The target is S-adenosylmethionine decarboxylase from Bacteroidota.

Target sequence: MVANLAVTDLSKLTGFESFKNFIDMLVDQHNLCKVGEVYHDFQNGGYTGVVCLTESHLSIHTWPENQYLTFDVFLSNHLKDNRPVTRLLYQRVKEYFKATVLFEQIIDR

Starting binder, a nanobody (VHH) numbered sequentially along its chain: EVQLVESGGGLVQAGGSLRLSCVASGIIVIEDEMAWYRQPPGNERDWVATIFREDLTYADSVKGRFTVSRDNAKNTLYLQMNSLEPEDTATYYCWDVFDDIWGQGTLVTVSS

In silico complex, binder last:
């Protein structure tokens, strides 16, 4: 899943900490296993983040000056079908930002 | 100003029950995603339960024993805890997920 999202409430596009806390809750809710993460706040505004899960990963990059973010979630279906969890994570992220979808695409690999 | 104030913690025997309250001001509890977390002594905070609109989710360790509810007239979130075990000993926090606001916490001690 790759997506470009527009946002009218800019408060969630600055500072990664609230987003990190939200993702950590989703990881717990869905019994996922986080194996690593990196987040970085830019001095000029937005933030970037990557979260590695046992069989997938997600990434975010925010652009407060453009009222916009990119969100990607990639999954492996090696051990089980992770497509339902991936779609759920994406839906919850859209709700968190109250986002409007500019572009989204499901890519099977 | 958003504030969350937890109460209802205390000492209880194993197998007992407690109800925790989280009184909110500056937000409307029914409109936000709300969660309960707990922090056992010397450990990190663990997710307990989440309520958002009609959706209720629980950690496996508390499922069937704990129930989240809310009283819209009092702008209050509740956690009903039944069949308590010593492993449930922790400081319990409510969290406004969308605003990233935490309460001060209330201590629950379950004795064997």
């Amino acid at each position: 899943m790759v997506a470009n999202l527009a946002v009218t409430d800019l408060s969630k596009l600055t500072g990664f900490e609230s987003f990190k806390n939200f993702i950590d809750m989703l990881v717990d809710q869905h019994n996922l296993c986080k194996v690593g993460e990196v987040y970085h706040d830019f001095q000029n505004g937005g933030y970037t983040g990557v979260v590695c899960l046992t069989e997938s990963h997600l990434s975010i990059h925010t652009w407060p000056e453009n009222q916009y973010l990119t969100f990607d979630v990639f999954l492996s279906n090696h051990l089980k079908d992770n497509r339902p969890v991936t779609r759920l994570l994406y839906q919850r992220v859209k709700e968190y930002f109250k986002a409007t979808v500019l572009f989204e695409q499901i890519i099977d690999r | 100003e958003v504030q969350l104030v937890e109460s209802g913690g205390g000492l209880v025997q194993a197998g007992g029950s407690l109800r925790l309250s989280c009184v909110a001001s500056g937000i409307i509890v029914i409109e936000d995603e709300m969660a309960w977390y707990r922090q056992p002594p010397g450990n990190e905070r663990d997710w307990v339960a989440t309520i958002f609109r009609e959706d209720l989710t629980y950690a496996d360790s508390v499922k069937g024993r704990f129930t989240v509810s809310r009283d819209n007239a009092k702008n209050t979130l509740y956690l009903q805890m039944n069949s308590l075990e010593p492993e449930d000993t922790a400081t319990y926090y409510c969290w406004d997920v969308f605003d990233d606001i935490w309460g001060q916490g209330t201590l629950v001690t379950v004795s064997s």

All structures and binding outcomes described here are computed predictions, and none has been measured.

The first variant makes four changes to the starting binder: T50V and F52L in CDR2, and F98Y and D100E in CDR3. T50 rests on target M25, F52 grazes target E95, F98 lies against target Y96, and D100 hydrogen-bonds to target S18 and N21. Predicted affinity for this variant drops sharply. It has no reliable binding pose, and the loss cannot be assigned to any one change. The starting binder remains the parent, meaning the best design so far, from which the next variant is made.

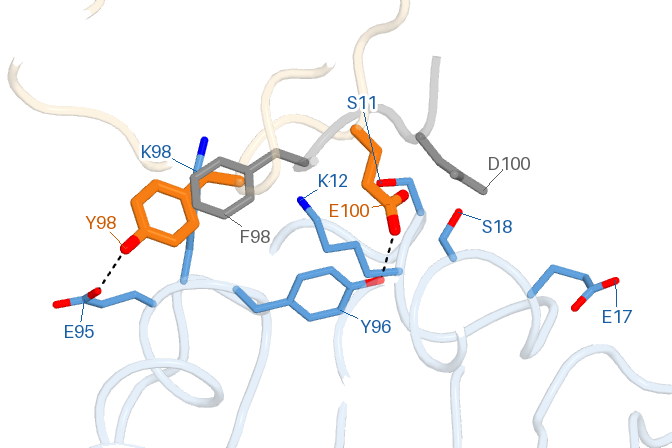
F98Y and D100E near target K12, S18 and Y96, with old side chains in gray, new ones in orange and target residues in blue. In every panel, a dashed line is a polar contact in that particular model; a bond that most other predictions lack is treated as absent in the text.

V97H replaces a CDR3 valine that sits against target F22 and M25. The change greatly weakens predicted binding to the target, and the parent is kept. The histidine's contacts cannot be established, but a larger, polar ring probably fits poorly against these two hydrophobic side chains.

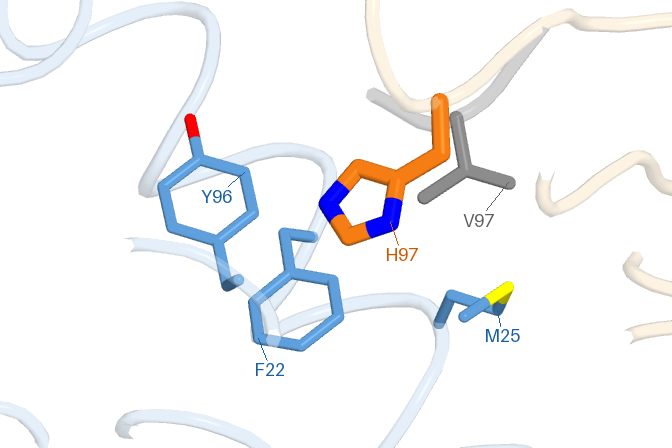
V97H laid onto the parent's pose, with target F22, M25 and Y96.

T50Q and F52Y alter the CDR2 threonine on target M25 and the phenylalanine at the edge of target E95. This variant is predicted to engage the target less strongly than the parent does, and is dropped. No dependable pose emerges. Glutamine may be too long for the space threonine occupies, though the two changes are not separated here.

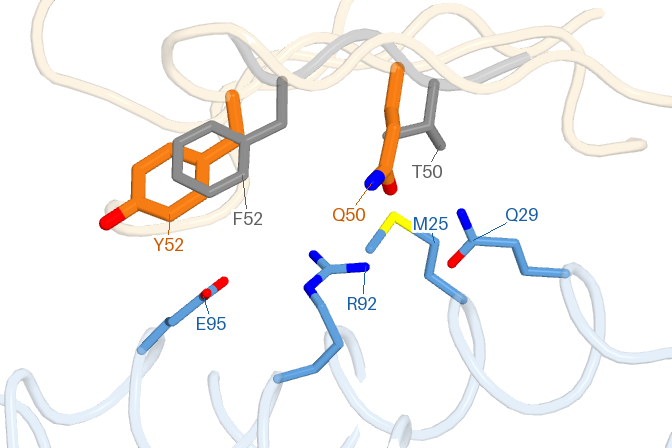
T50Q and F52Y with target M25, Q29, R92 and E95.

F98Y, on its own, adds a hydroxyl to the CDR3 ring that lies against target Y96. Summary for F98Y: a predicted improvement, and the variant becomes the parent. Y98 makes a backbone hydrogen bond with target K12. Tyrosine may seat the loop a little differently while keeping an aromatic ring at the interface. The result also suggests that the first variant's loss involves its other changes.

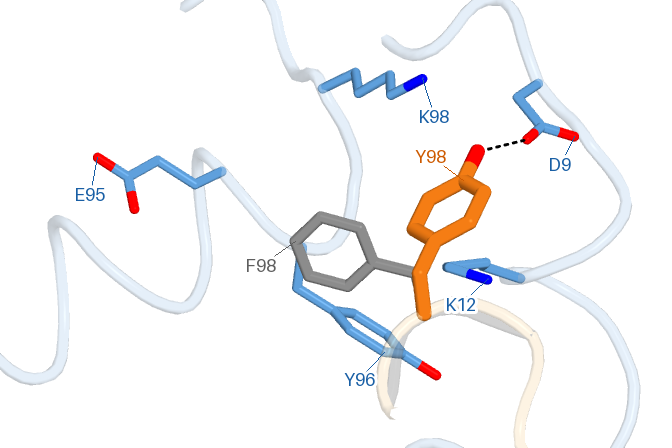
F98Y with target D9, K12, E95, Y96 and K98.

The next variant combines A35G, T50E, F52W and D100Y. In the parent, A35 just reaches target M25, while T50 rests on M25 and hydrogen-bonds to target Q29. F52 brushes target E95, and D100 bonds to target S18 and N21. Predicted affinity goes down steeply, so none of the four is kept. The binder cannot be placed with confidence. A charge beside target M25 and the loss of the aspartate's hydrogen bonds are both plausible costs.

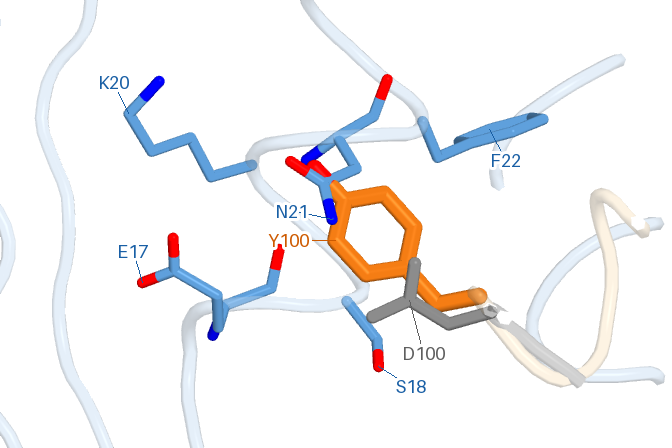
D100Y laid onto the parent's pose, with target E17, S18, K20, N21 and F22.

F52Y and R53K change neighbouring CDR2 residues. F52 has only a glancing contact with target E95, and R53 has no persistent partner. The pair strengthens predicted binding to the target, and both changes pass into the new parent. Y52 still only skims E95 and K53 makes no lasting contact, so the contacts do not explain the gain. Since Y52 is acceptable here, T50Q becomes the likelier cause of the earlier loss with T50Q and F52Y.

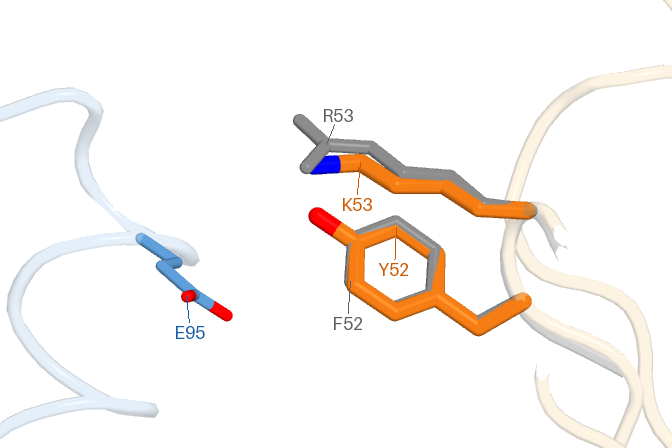
F52Y and R53K beside target E95.

V97F and Y98L both fall in CDR3. V97 sits against target F22 and M25, while Y98 touches target K12 and Y96 and has its backbone hydrogen bond with K12. The modelled variant engages the target far less strongly than the parent does, and is set aside. Its pose is uncertain. Phenylalanine may crowd position 97, as histidine seems to, and leucine may be a poor substitute for the flat ring at 98.

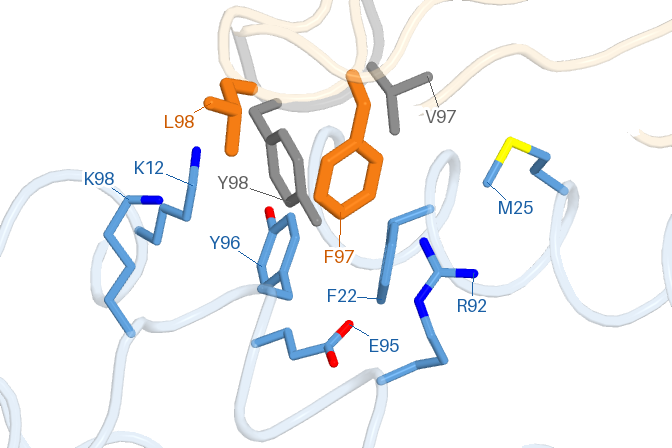
V97F and Y98L laid onto the parent's pose, near target K12, F22, M25 and Y96.

Y52F, T57S, Y98R and D100N span two loops. Y52 skims target E95, T57 hydrogen-bonds to target Q29, Y98 contacts target K12 and Y96, and D100 bonds to target S18 and N21. Summary for these four: a large predicted setback, leaving the parent in place. There is no trustworthy pose to read. Arginine at 98 would bring positive charge near target K12, which could be unfavorable, but the three subtler changes may also contribute.

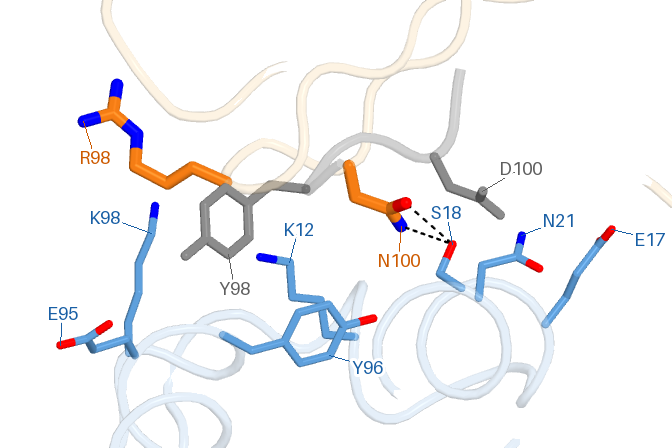
Y98R and D100N near target K12, S18, N21, Y96 and K98.

E33A and Y98F change the CDR1 glutamate that forms a salt bridge with target R92 and the tyrosine that contacts target K12 and Y96. Predicted affinity for the variant falls a long way, and it is discarded. New contacts cannot be assigned. Y98F undoes an earlier gain, and alanine at 33 probably adds to the cost, since it gives up the charge pair and offers little surface in exchange.

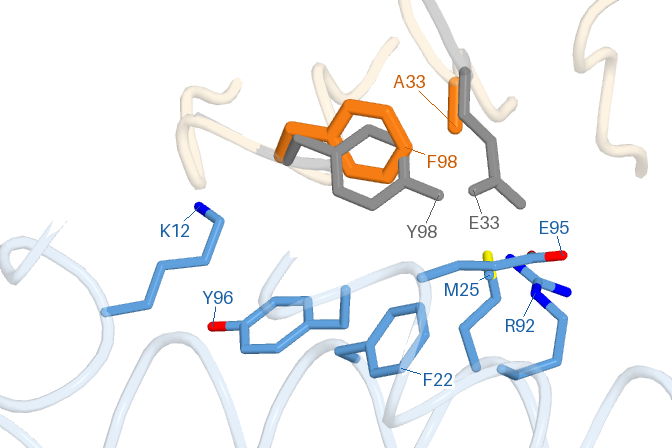
E33A and Y98F laid onto the parent's pose, near target K12, F22, M25, R92 and Y96.

W95V and Y98V put valine in place of two binder aromatics. W95 lies across target N21 and M25, and Y98 meets target K12 and Y96. Together they severely weaken computed binding, and the parent stands. The variant finds no well-defined position on the target. A short, branched side chain probably cannot cover the surface that either ring reaches, although the share of each change is unknown.

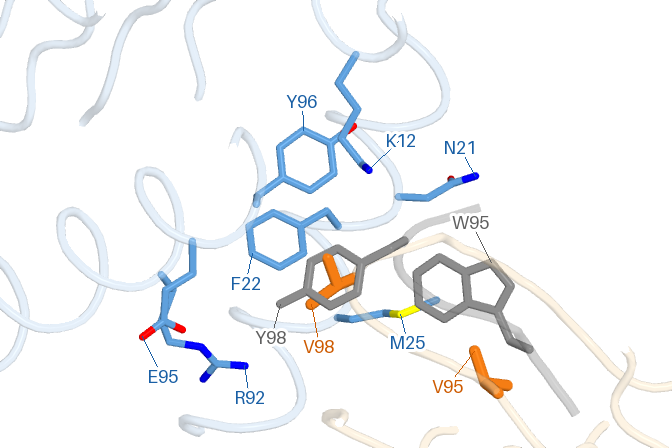
W95V and Y98V near target K12, N21, F22, M25 and Y96.

V97S, alone, puts a small polar residue where valine touches target F22 and M25. This variant is expected to engage the target much less strongly than the parent does, and is not adopted. No reliable pose is available. In this parent, valine appears to supply hydrophobic contact that the surrounding binder residues cannot make up for.

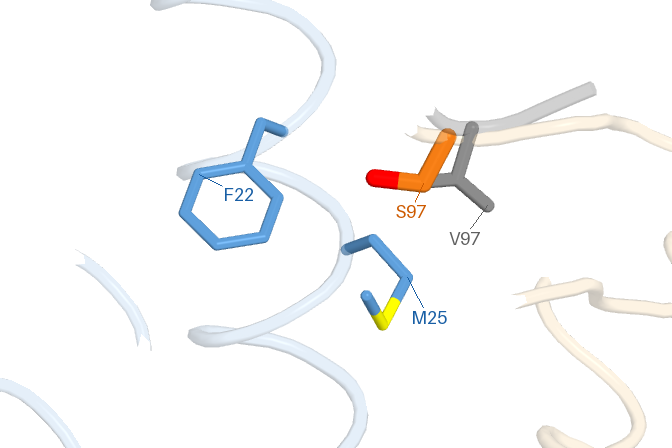
V97S beside target F22 and M25.

T57G and W95I replace the threonine that hydrogen-bonds to target Q29 and the tryptophan that covers target N21 and M25. Summary for the pair: a major setback in predicted binding, with the parent retained. The binding geometry is unresolved. Glycine has no hydroxyl to offer Q29, and isoleucine lacks the broad face of tryptophan, so either change could be responsible.

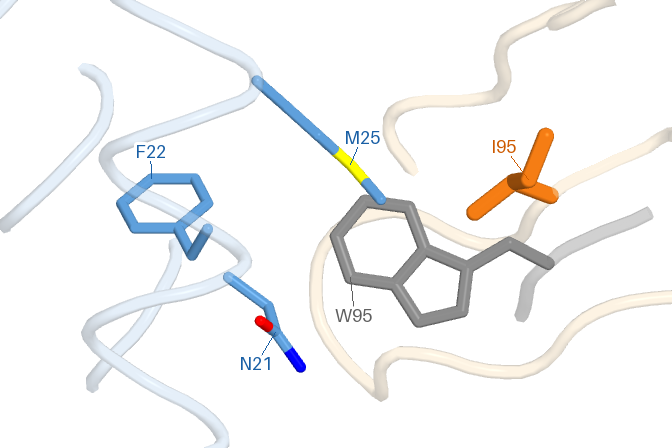
W95I with target N21, F22 and M25.

Y98F and D100Y alter the tyrosine at target K12 and Y96 and the aspartate bonded to target S18 and N21. Predicted affinity goes down markedly, and neither change is kept. The variant has no convincing pose. Beyond the reversal of F98Y, a bulky ring at 100 is probably unable to reproduce the close hydrogen bonds of a compact carboxylate.

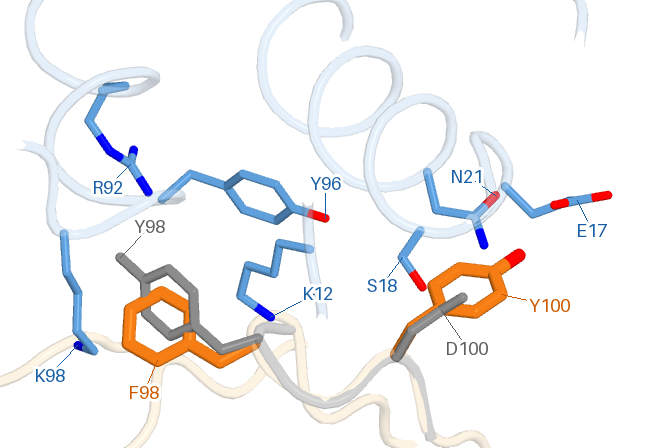
Y98F and D100Y laid onto the parent's pose, near target K12, S18, N21 and Y96.

I30E, E33M, D55E and V97S reach into all three CDRs. I30 and D55 have no stable contact with the target, E33 pairs with target R92, and V97 sits against target F22 and M25. The combination strengthens predicted binding, and the variant becomes the parent. M33 now lies against target F22, M25, L26 and R92, while E55 takes over the salt bridge with R92. S97 keeps contact with F22 and M25, binder Y98 also reaches F22, and E30 has no steady partner.

The changes plausibly work together. Methionine covers the hydrophobic patch, and the longer acid at 55 replaces the charge pair given up at 33. That extra coverage may be why serine at 97, so costly alone, is tolerated here. No variant isolates the source of the gain.

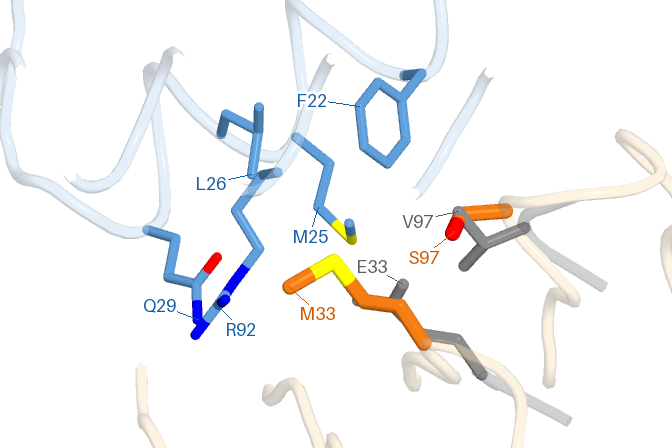
E33M and V97S with target F22, M25, L26, Q29 and R92.

T50S removes a methyl group from the threonine that now rests on target M25 and Q29. The variant is predicted to engage the target less strongly than the parent does, so T50 stays. S50 hydrogen-bonds to Q29 but no longer touches M25, and binder M33 loses its contact with target F22. The methyl group probably fills space against M25 and helps keep the neighbouring hydrophobic contacts snug.

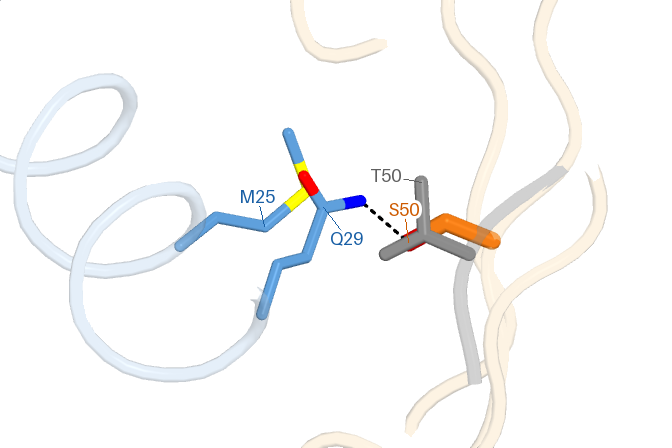
T50S beside target M25 and Q29.

T50G and D100G remove the side chains that meet target M25 and Q29, and target S18 and N21, respectively. Summary for the double glycine variant: a large predicted setback, and the parent is unchanged. No pose is secure enough to interpret. Lost packing, lost hydrogen bonds and a more flexible backbone could all play a part.

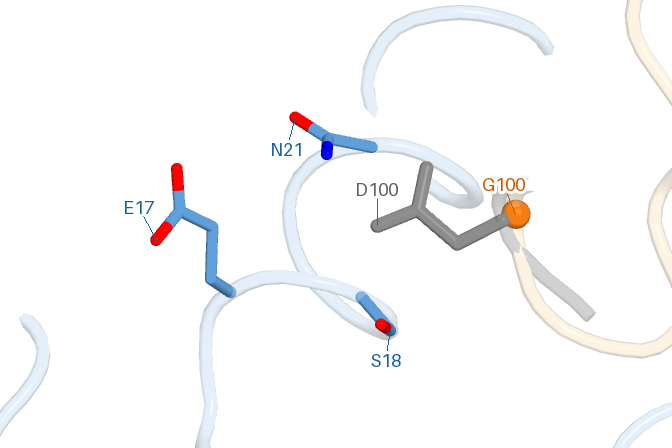
D100G laid onto the parent's pose, with target E17, S18 and N21.

Y52F and Y98F each take the hydroxyl off a binder tyrosine. In this parent, Y52 lies against target R92 and E95 and hydrogen-bonds to E95. Y98 touches target F22 and Y96 and makes the backbone hydrogen bond with target K12. Predicted affinity stays about the same, and the parent keeps both tyrosines.

F52 retains its packing but loses the hydrogen bond, while binder K53 gains a salt bridge with target E95. F98 keeps the K12 bond and the F22 and Y96 contacts, and also touches E95. The K12 bond therefore does not need the hydroxyl. In this setting the rings seem to matter more than their hydroxyls, though the new salt bridge may mask a loss.

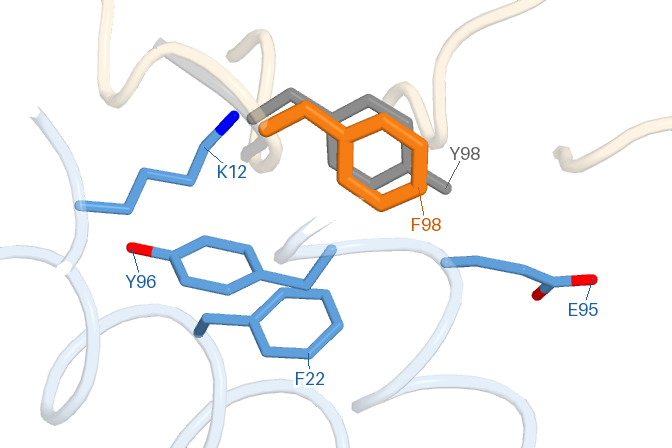
Y98F with target K12, F22, E95 and Y96.

Y98E puts an acid in place of the ring that touches target F22 and Y96, at the position bonded to target K12. The change weakens modelled binding to the target and is not carried forward. E98 keeps the backbone hydrogen bond and forms salt bridges with target K12 and target K98. However, the ring's packing is gone, binder M33 loses target F22, and binder S97 loses both F22 and M25. Salt bridges to flexible lysines apparently do not repay the loss of hydrophobic contact.

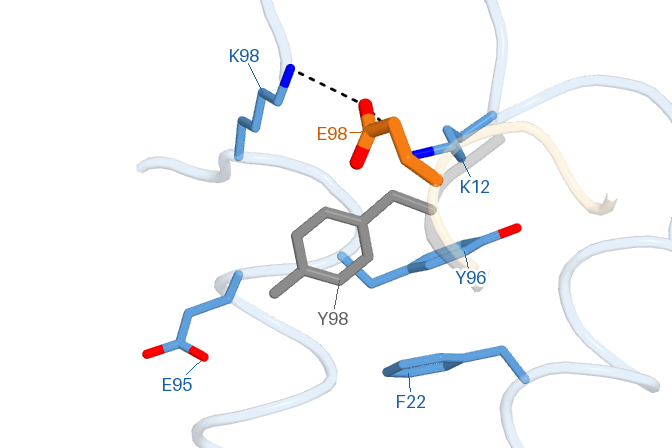
Y98E with target K12, F22, E95, Y96 and K98.

I28T and D32S change two CDR1 residues, neither of which has a consistent contact with the target. The variant is predicted to engage the target more strongly than the parent does, and both changes are kept. T28 and S32 make no steady contact either, but binder K53 gains a salt bridge with target E95. An indirect effect on loop shape or local charge is possible, though the contacts at the changed positions do not explain the gain.

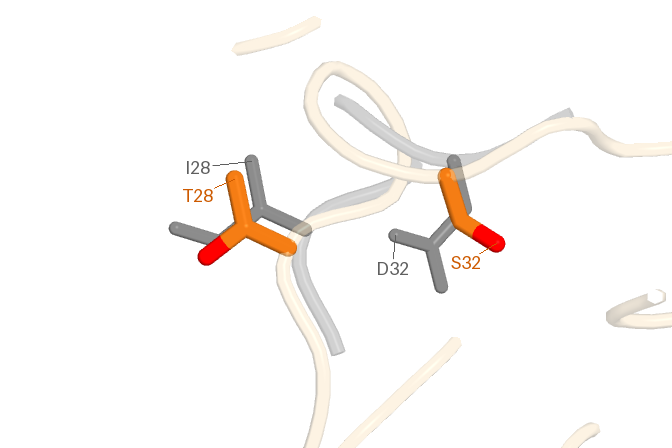
I28T and D32S, with no target residue close enough to be drawn.

That variant is the best design overall, and its predicted binding is far better than that of the starting binder. It carries I28T, I30E, D32S, E33M, F52Y, R53K, D55E, V97S and F98Y, and it is modelled with confidence against a helical surface of the target.

Final sequence: EVQLVESGGGLVQAGGSLRLSCVASGITVEESMMAWYRQPPGNERDWVATIYKEELTYADSVKGRFTVSRDNAKNTLYLQMNSLEPEDTATYYCWDSYDDIWGQGTLVTVSS

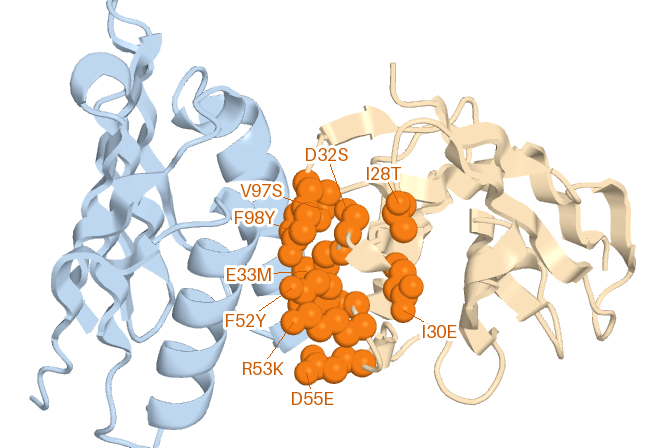
The whole final complex, with the target in pale blue, the binder in pale orange and side chains that differ from the start as orange spheres.

The predictions favor a binder that covers the hydrophobic patch formed by target F22, M25 and L26. In the best design, this means methionine at binder position 33, threonine at 50, tryptophan at 95 and a small residue at 97. Valine serves at 97 in the earlier parents, while serine is tolerated only in the combination that includes M33 and E55. Position 98 favors an aromatic ring against target F22 and Y96, along with a backbone hydrogen bond to target K12. Tyrosine is preferred there in the starting binder, and phenylalanine does about as well in a later parent when paired with Y52F.

Around that patch, the favored design matches the target's polar groups. Binder D100 hydrogen-bonds to target S18 and N21, binder T57 bonds to target Q29, and framework W47 rests on target D28 and Q29. In CDR2, E55 pairs with target R92, K53 pairs with target E95, and an aromatic ring at 52 lies against both. Support for W95, T57 and D100 comes from their contacts and from variants with several changes, so their individual importance is less certain, and W47 is never varied.

The predictions argue against bulky residues at 97, nonaromatic residues at 98, and trimming T50 even to serine. Combinations that shrink W95, replace D100 or leave target R92 without an acidic partner also fare poorly. Where a variant gains a hydrogen bond or salt bridge at the expense of packing on target F22 and M25, the predictions favor keeping the packing.